User: The target is ferrous iron transport protein A from Eubacteriales: MPCGYVFCPVIYINEKEKDFMCLETFDLSHLPIGCRGTIVAINASGMEKNRFIDLGLAPSQSIKSLFRSPAKNPTAYEVMGAVFALRSEDAEKIIVRSESQS

The starting nanobody, numbered sequentially along its chain, is: QVQLVESGGGLVQAGGSLRLSCAVSGRTSSIGAVGWFRQAPGKEREFVAGIFRGMEEGYVADSAKGRFTISRDNAKNSVYLQMDSLKPEDTALYYCAAIDDGMIVFIKPEDEYDYWGQGTQVTVSS

Backbone model:
Amino acid sequence: MPCGYVFCPVIYINEKEKDFMCLETFDLSHLPIGCRGTIVAINASGMEKNRFIDLGLAPSQSIKSLFRSPAKNPTAYEVMGAVFALRSEDAEKIIVRSESQS
Amino acid sequence: QVQLVESGGGLVQAGGSLRLSCAVSGRTSSIGAVGWFRQAPGKEREFVAGIFRGMEEGYVADSAKGRFTISRDNAKNSVYLQMDSLKPEDTALYYCAAIDDGMIVFIKPEDEYDYWGQGTQVTVSS
Repeated sequence: MPCGYVFCPVIYINEKEKDFMCLETFDLSHLPIGCRGTIVAINASGMEKNRFIDLGLAPSQSIKSLFRSPAKNPTAYEVMGAVFALRSEDAEKIIVRSESQS
Repeated sequence: QVQLVESGGGLVQAGGSLRLSCAVSGRTSSIGAVGWFRQAPGKEREFVAGIFRGMEEGYVADSAKGRFTISRDNAKNSVYLQMDSLKPEDTALYYCAAIDDGMIVFIKPEDEYDYWGQGTQVTVSS
């Protein structure tokens, strides 16, 4: 998949009908490996949020998914040269928008 | 409570290869990442490569990208640094280090590392 592909989960309109709803923003755990996303929100509070922000996980920053464990948890990321790993439960708190490369 | 022992250093000609080993013992289940650092004479210690718990891929610093590879053997609680196409500039004391696991684990800054080995010397002759 080329980068910039939007996240389009299946949604159910009713019990008998389904469709795809493409989301402009989605949590970081859905950012494909090798792609960048722009952080738009941090869904954490208190000291946890402050720690994310101090580490560069702040709105407007670009984050790249580098590689993932075979169990798909955790994933390694890069922000402004810093390389770190996050578990999916923590990555889910970070909301991103895919960066287009088309 | 975690001990690191490096081995595999030595003297090698430019263009040659060495494989460094880092044996990790003690409470190894608490380790979130293992990294390699090096310190050349008169220089500050610098990050070379690191590997996170549970991953088969590691991260290699730009100065060594394409020449060095980091890997692990979970059965032996060991981490390896395969160094190919060695240059005299790679001459340094190489340290293995480890970080306790946590919510977020940063692999490059040396002050994030909780445990350090004593180092193994690599000397590359021209």

Expert: Every structure and binding effect here is predicted, with no binder made or tested.

User: For the first trial, I'm worried Glu57Trp might wreck binding. Should I be?

Expert: Yes, predicted binding is far worse. Binder Glu57, in CDR2, rests against target Phe67. With tryptophan there is no reliable docking, perhaps because its broad, rigid ring fits poorly.

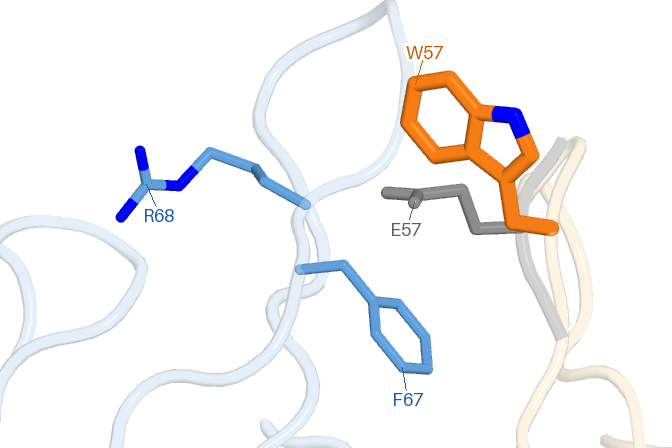
Glu57Trp near target Phe67 and Arg68, with the old side chain gray, the new one orange and target residues blue. The close-ups each come from a single predicted structure, whose polar contacts are dashed; the text goes by what most predictions agree on, which may be fewer bonds.

User: Does Phe106Pro hold the target more firmly than the reference, our best design so far?

Expert: Yes, more firmly in the prediction, so it becomes the reference. This CDR3 position keeps target Leu55 but gives up Ala82 and Phe84. Binder Phe52, Met103 and Ile104 gain contacts with target Phe67, Glu48 and Arg51, respectively. Proline may stiffen the loop in a shape that seats its neighbors better.

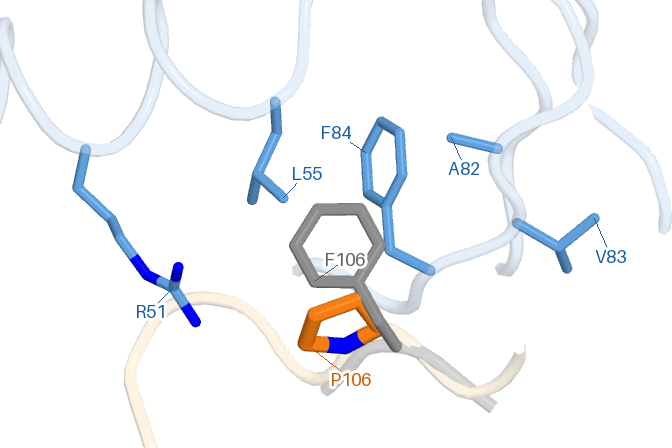
Phe106Pro near target Leu55, Ala82 and Phe84.

User: Would Phe52Met + Glu57Thr disrupt binding?

Expert: Yes, severely, by prediction. Binder Met52 keeps the target's Ala76 and Val83 to Ala85 but loses Phe67, which binder Thr57 only grazes. Both mutations loosen contact with that ring, so either could be responsible.

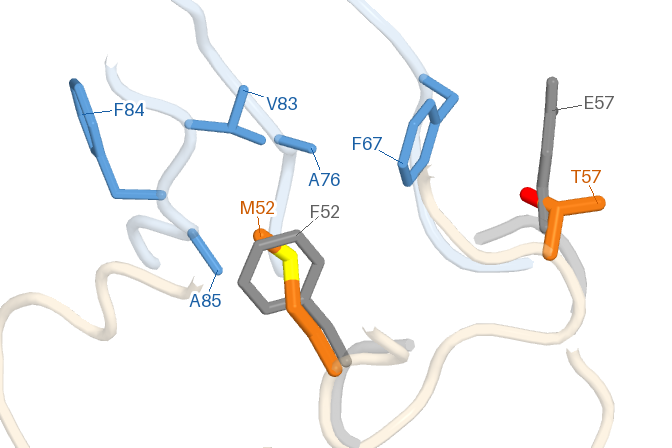
Phe52Met + Glu57Thr near target Phe67, Ala76 and Val83.

User: Would Gly58Tyr + Ile107Trp bind better or worse than the reference?

Expert: Far worse, the prediction says, with no dependable placement. Binder Gly58 skims target Phe67, while Ile107 lies against target Val83 and shares a backbone hydrogen bond with it. Either large ring could crowd the interface.

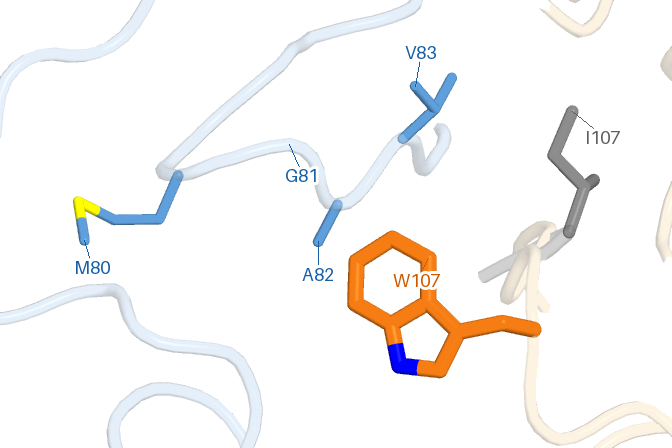
Ile107Trp near target Ala82 and Val83, with the variant laid onto the earlier pose.

User: Should I worry about Phe52Trp + Met103Phe?

Expert: No, predicted binding improves, and both carry forward. Binder Trp52 covers the same target patch, from Phe67 to Ala85. Binder Phe103 keeps the target's Glu48, Phe52 and Asp90 and adds Arg51. Larger aromatic surfaces may fill these sites better, though neither mutation can be credited alone.

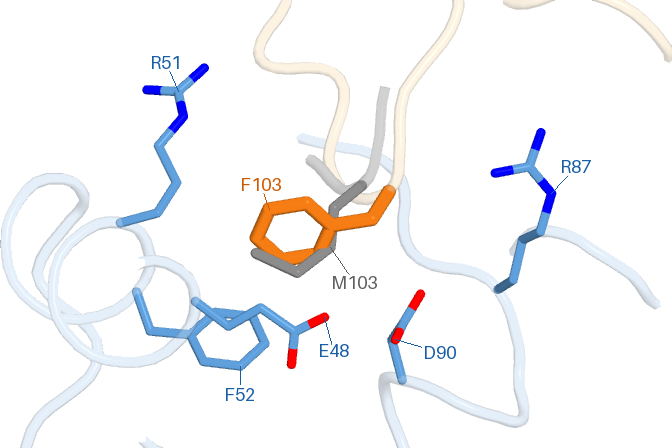
Met103Phe near target Glu48, Arg51, Phe52 and Asp90.

User: I'm curious whether Glu57Gln + Asp100Arg + Gly102Asp + Asp111Glu grips more firmly.

Expert: It is predicted to, and all four join the reference. Binder Gln57 still touches target Phe67, positions 100 and 111 have no lasting target contact before or after, and position 102 loses its backbone hydrogen bond to target Arg87. These contacts don't explain the gain.

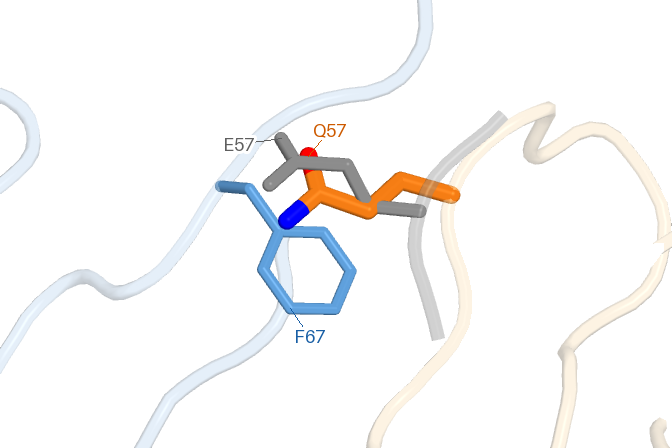
Glu57Gln beside target Phe67.

User: Would Ile107Asp disrupt binding?

Expert: Yes, modelled binding drops sharply and the binder docks differently. Both the backbone hydrogen bond and the nonpolar contact with target Val83 disappear. A charged carboxylate probably suits that greasy surface poorly.

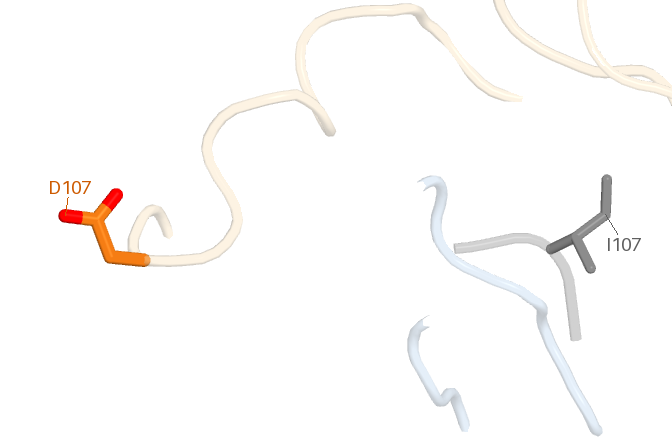
Ile107Asp, with the old binder laid onto the new pose and no target residue close enough to draw.

User: Is Glu56Phe + Phe103Met + Ile107Leu + Lys108Val better or worse?

Expert: Much worse, as computed. Binder positions 56 and 103 keep their partners, but Leu107 retains only its backbone bond to target Val83. Binder Val108 loses lysine's contact with Val83 and its hydrogen bond to the target's Gly81 backbone. Target Arg51 also switches its salt bridge from binder Glu112 to Asp102. The weakened hold around Val83 is a plausible cause.

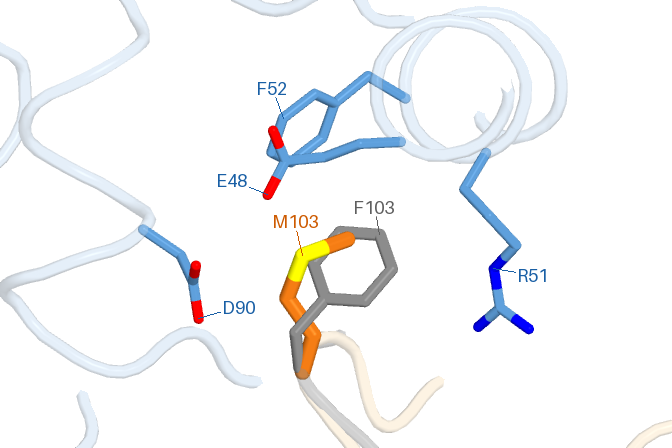
Phe103Met near target Glu48, Arg51, Phe52 and Asp90.

User: Might Met55Gln + Gly58Val + Tyr59Met + Pro106Val wreck binding?

Expert: Yes, predicted binding falls steeply, leaving no trustworthy pose. In the reference, binder Met55 nestles among target Phe67, Ser69 and Pro74 to Ala76, and Tyr59 covers target Leu66 and Val83. Polar glutamine may suit the methionine's site poorly, but any of these mutations could contribute.

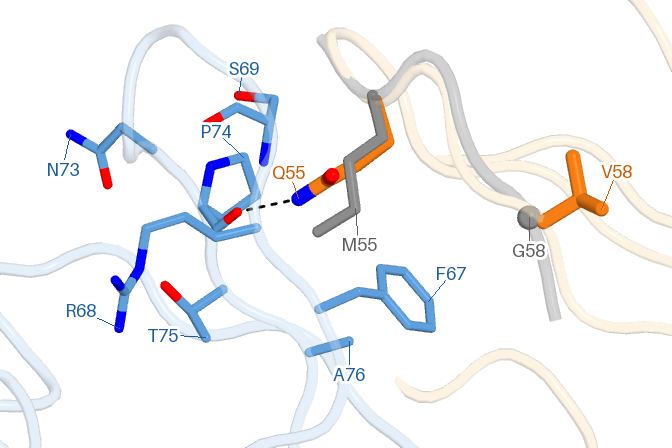
Met55Gln + Gly58Val near target Phe67, Ser69 and Pro74.

User: Does Arg53Leu + Glu56Arg + Gln57Glu + Val105Tyr bind more firmly?

Expert: No, far less firmly in the model. Binder Tyr105 loses valine's backbone hydrogen bond to target Ala85 and only brushes that strand, perhaps because of its bulk. Binder positions 56 and 57 keep their partners, while 53 loses a faint touch on target Pro74 and Met55 loses target Ser69.

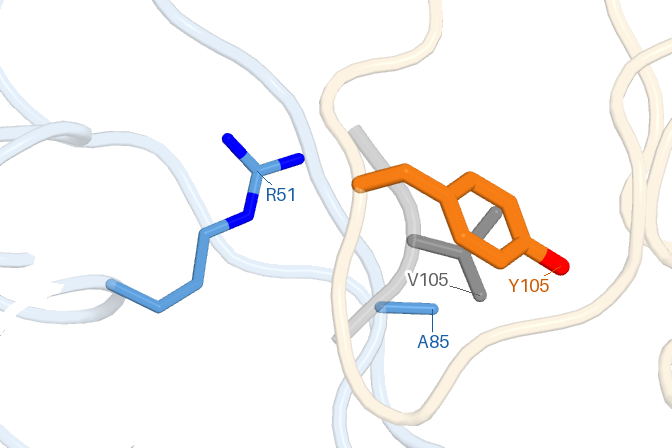
Val105Tyr near target Arg51 and Ala85.

User: Would Gly54Ala + Glu56Asp + Phe103Leu + Glu112Asp disrupt binding?

Expert: Yes, a large loss is predicted. Binder Ala54 reaches target Pro74 and Asp56 keeps target Pro70, but Leu103 leaves the target's Glu48, Arg51 and Phe52. The shorter binder Asp112 cedes the salt bridge with target Arg51 to Asp102. Lost coverage of that helix may matter most.

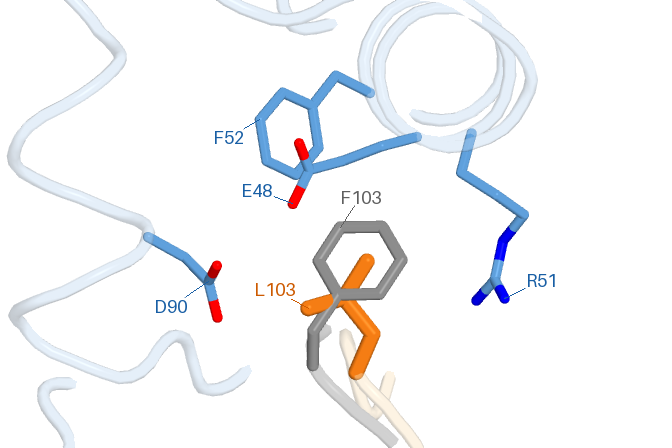
Phe103Leu near target Glu48, Arg51, Phe52 and Asp90.

User: Would Trp52Phe + Phe103Met + Pro106Phe + Lys108Arg be better or worse?

Expert: Far worse, by prediction. Binder Arg108 keeps lysine's contacts, and the other mutations restore starting residues. Binder Phe106 regains target Ala82 and Phe84, but Phe52 loses target Phe67 and Ala76, Met103 loses target Glu48, and Val105 loses its backbone bond to target Ala85. Extra contact at one position may come at its neighbors' expense.

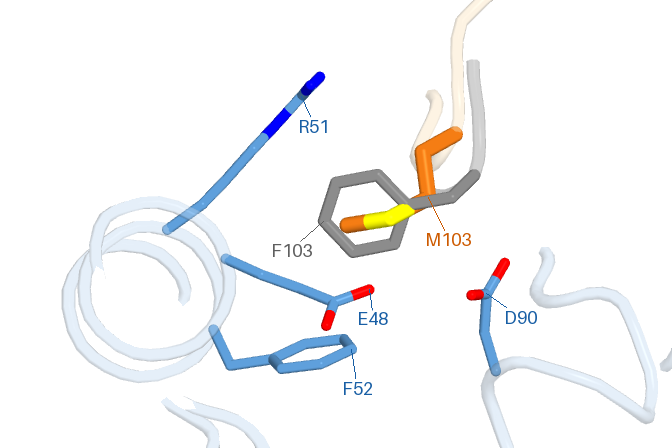
Phe103Met near target Glu48, Arg51, Phe52 and Asp90.

User: I'm worried about Met55Ile + Phe103Leu. Should I be?

Expert: Yes, computed binding is much worse. Binder Ile55 keeps only target Phe67 and Pro74, and Leu103 trades its whole site for target Arg87. Binder Trp52, Glu56 and Ile104 also shed contacts. Being hydrophobic seems insufficient here without the matching shape.

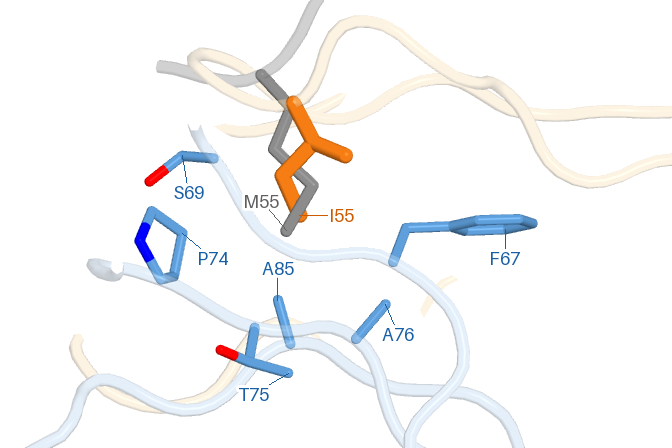
Met55Ile near target Phe67, Ser69, Pro74 and Ala76.

User: Does Pro106Met + Lys108Ser leave the target more firmly bound?

Expert: No, predicted binding is far weaker. Binder Met106 adds target Phe84 to Leu55, but Ser108 appears too short to keep lysine's hydrogen bond to target Gly81. Losing that bond or proline's rigidity could explain it.

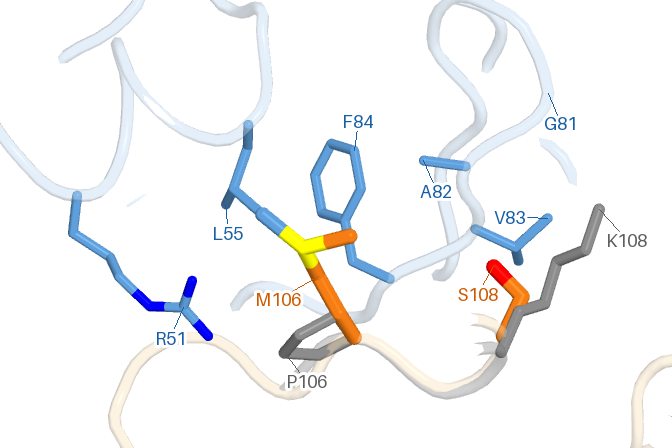
Pro106Met + Lys108Ser near target Leu55, Gly81 and Phe84.

User: Would Met55Ile + Gly58Lys + Ile104Val + Val105Leu disrupt binding?

Expert: Yes, heavily in the prediction, and no convincing complex forms. In the reference, binder Ile104 sits among the target's Arg51, Phe52, Leu55, Phe84 and Leu86. Valine might underfill that pocket, but the other mutations obscure the cause.

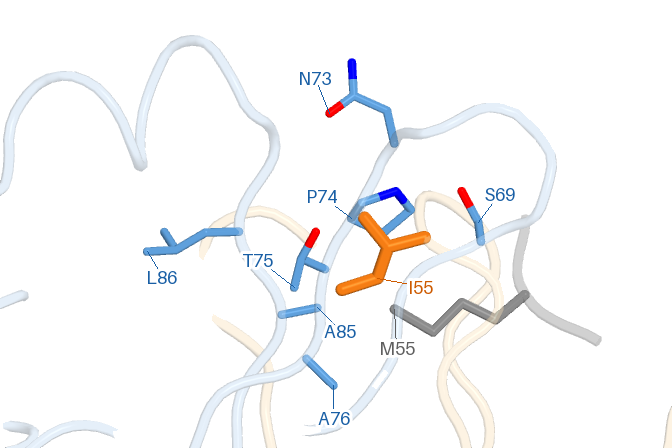
Met55Ile near target Ser69, Pro74 and Ala76, with the variant laid onto the earlier pose.

User: Is Met55Val + Ile104Lys better or worse?

Expert: Much worse, as modelled, and the binder's placement is uncertain. Valine lacks methionine's reach across the target's Phe67 to Ala76 site, and lysine would bring positive charge into a mostly nonpolar pocket beside target Arg51. Either could be costly.

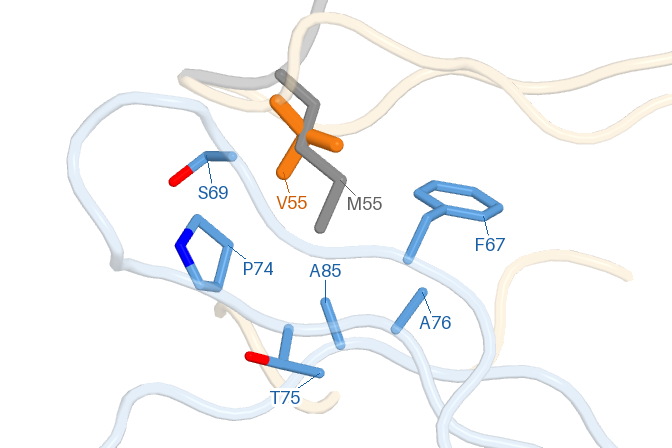
Met55Val near target Phe67, Pro74 and Ala76, with the variant laid onto the earlier pose.

User: Could Gln57Arg wreck binding?

Expert: No, predicted binding is about the same, and the reference keeps glutamine. Arginine also lies against target Phe67, suggesting that a flexible side chain serves here with or without charge.

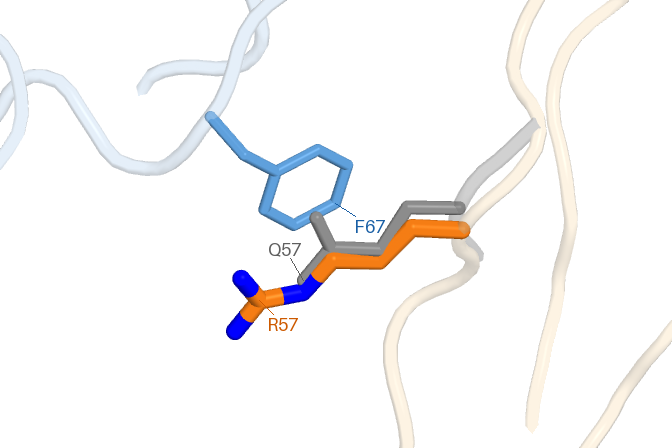
Gln57Arg beside target Phe67.

User: Does Val105Thr + Pro106Ala bind more firmly?

Expert: No, less firmly, according to the prediction. Binder Thr105 keeps the backbone bond to target Ala85 and Ala106 still meets target Leu55, though binder Met55 loses target Ser69. The contacts explain little; added polarity or a looser loop may be responsible.

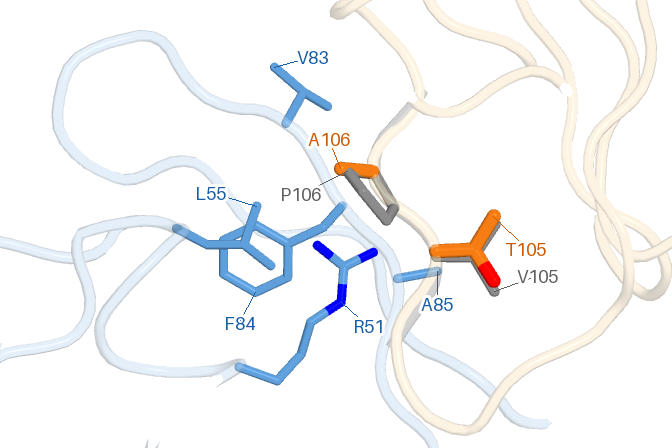
Val105Thr + Pro106Ala near target Leu55 and Ala85.

User: Which design is best overall, and what does this target want?

Expert: The best carries Phe52Trp + Glu57Gln + Asp100Arg + Gly102Asp + Met103Phe + Phe106Pro + Asp111Glu. It is predicted to bind far better than the start, with a confidently modelled interface: QVQLVESGGGLVQAGGSLRLSCAVSGRTSSIGAVGWFRQAPGKEREFVAGIWRGMEQGYVADSAKGRFTISRDNAKNSVYLQMDSLKPEDTALYYCAAIRDDFIVPIKPEEEYDYWGQGTQVTVSS

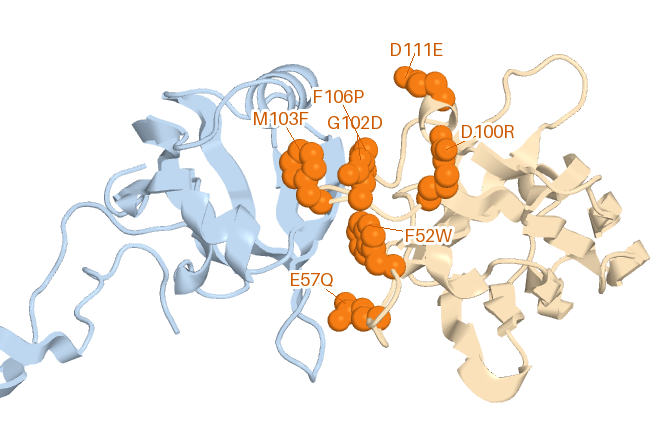
The final complex, with the target pale blue, the binder pale orange and side chains that differ from the start as orange spheres.

In the binder's CDR2, the predictions favor aromatic Trp52 over the target's Phe67 and Val83 to Ala85, long, unbranched Met55 beside target Pro74, and Tyr59 against target Leu66. Binder position 57 accepts flexible glutamine or arginine.

In CDR3, they favor aromatic Phe103 against the target helix bearing Arg51, nonpolar Ile104 in the neighboring pocket, and rigid Pro106. Binder Val105 and Ile107 make backbone hydrogen bonds to target Ala85 and Val83, while Lys108 reaches target Gly81 and Glu112 pairs with target Arg51.

The clearest things to avoid in the binder are tryptophan at 57 and aspartate at 107. Evidence from combined mutations also argues, less directly, against replacing Met55 or Gly58, leucine at 103, charge at 104, bulk at 105 and short side chains at 108.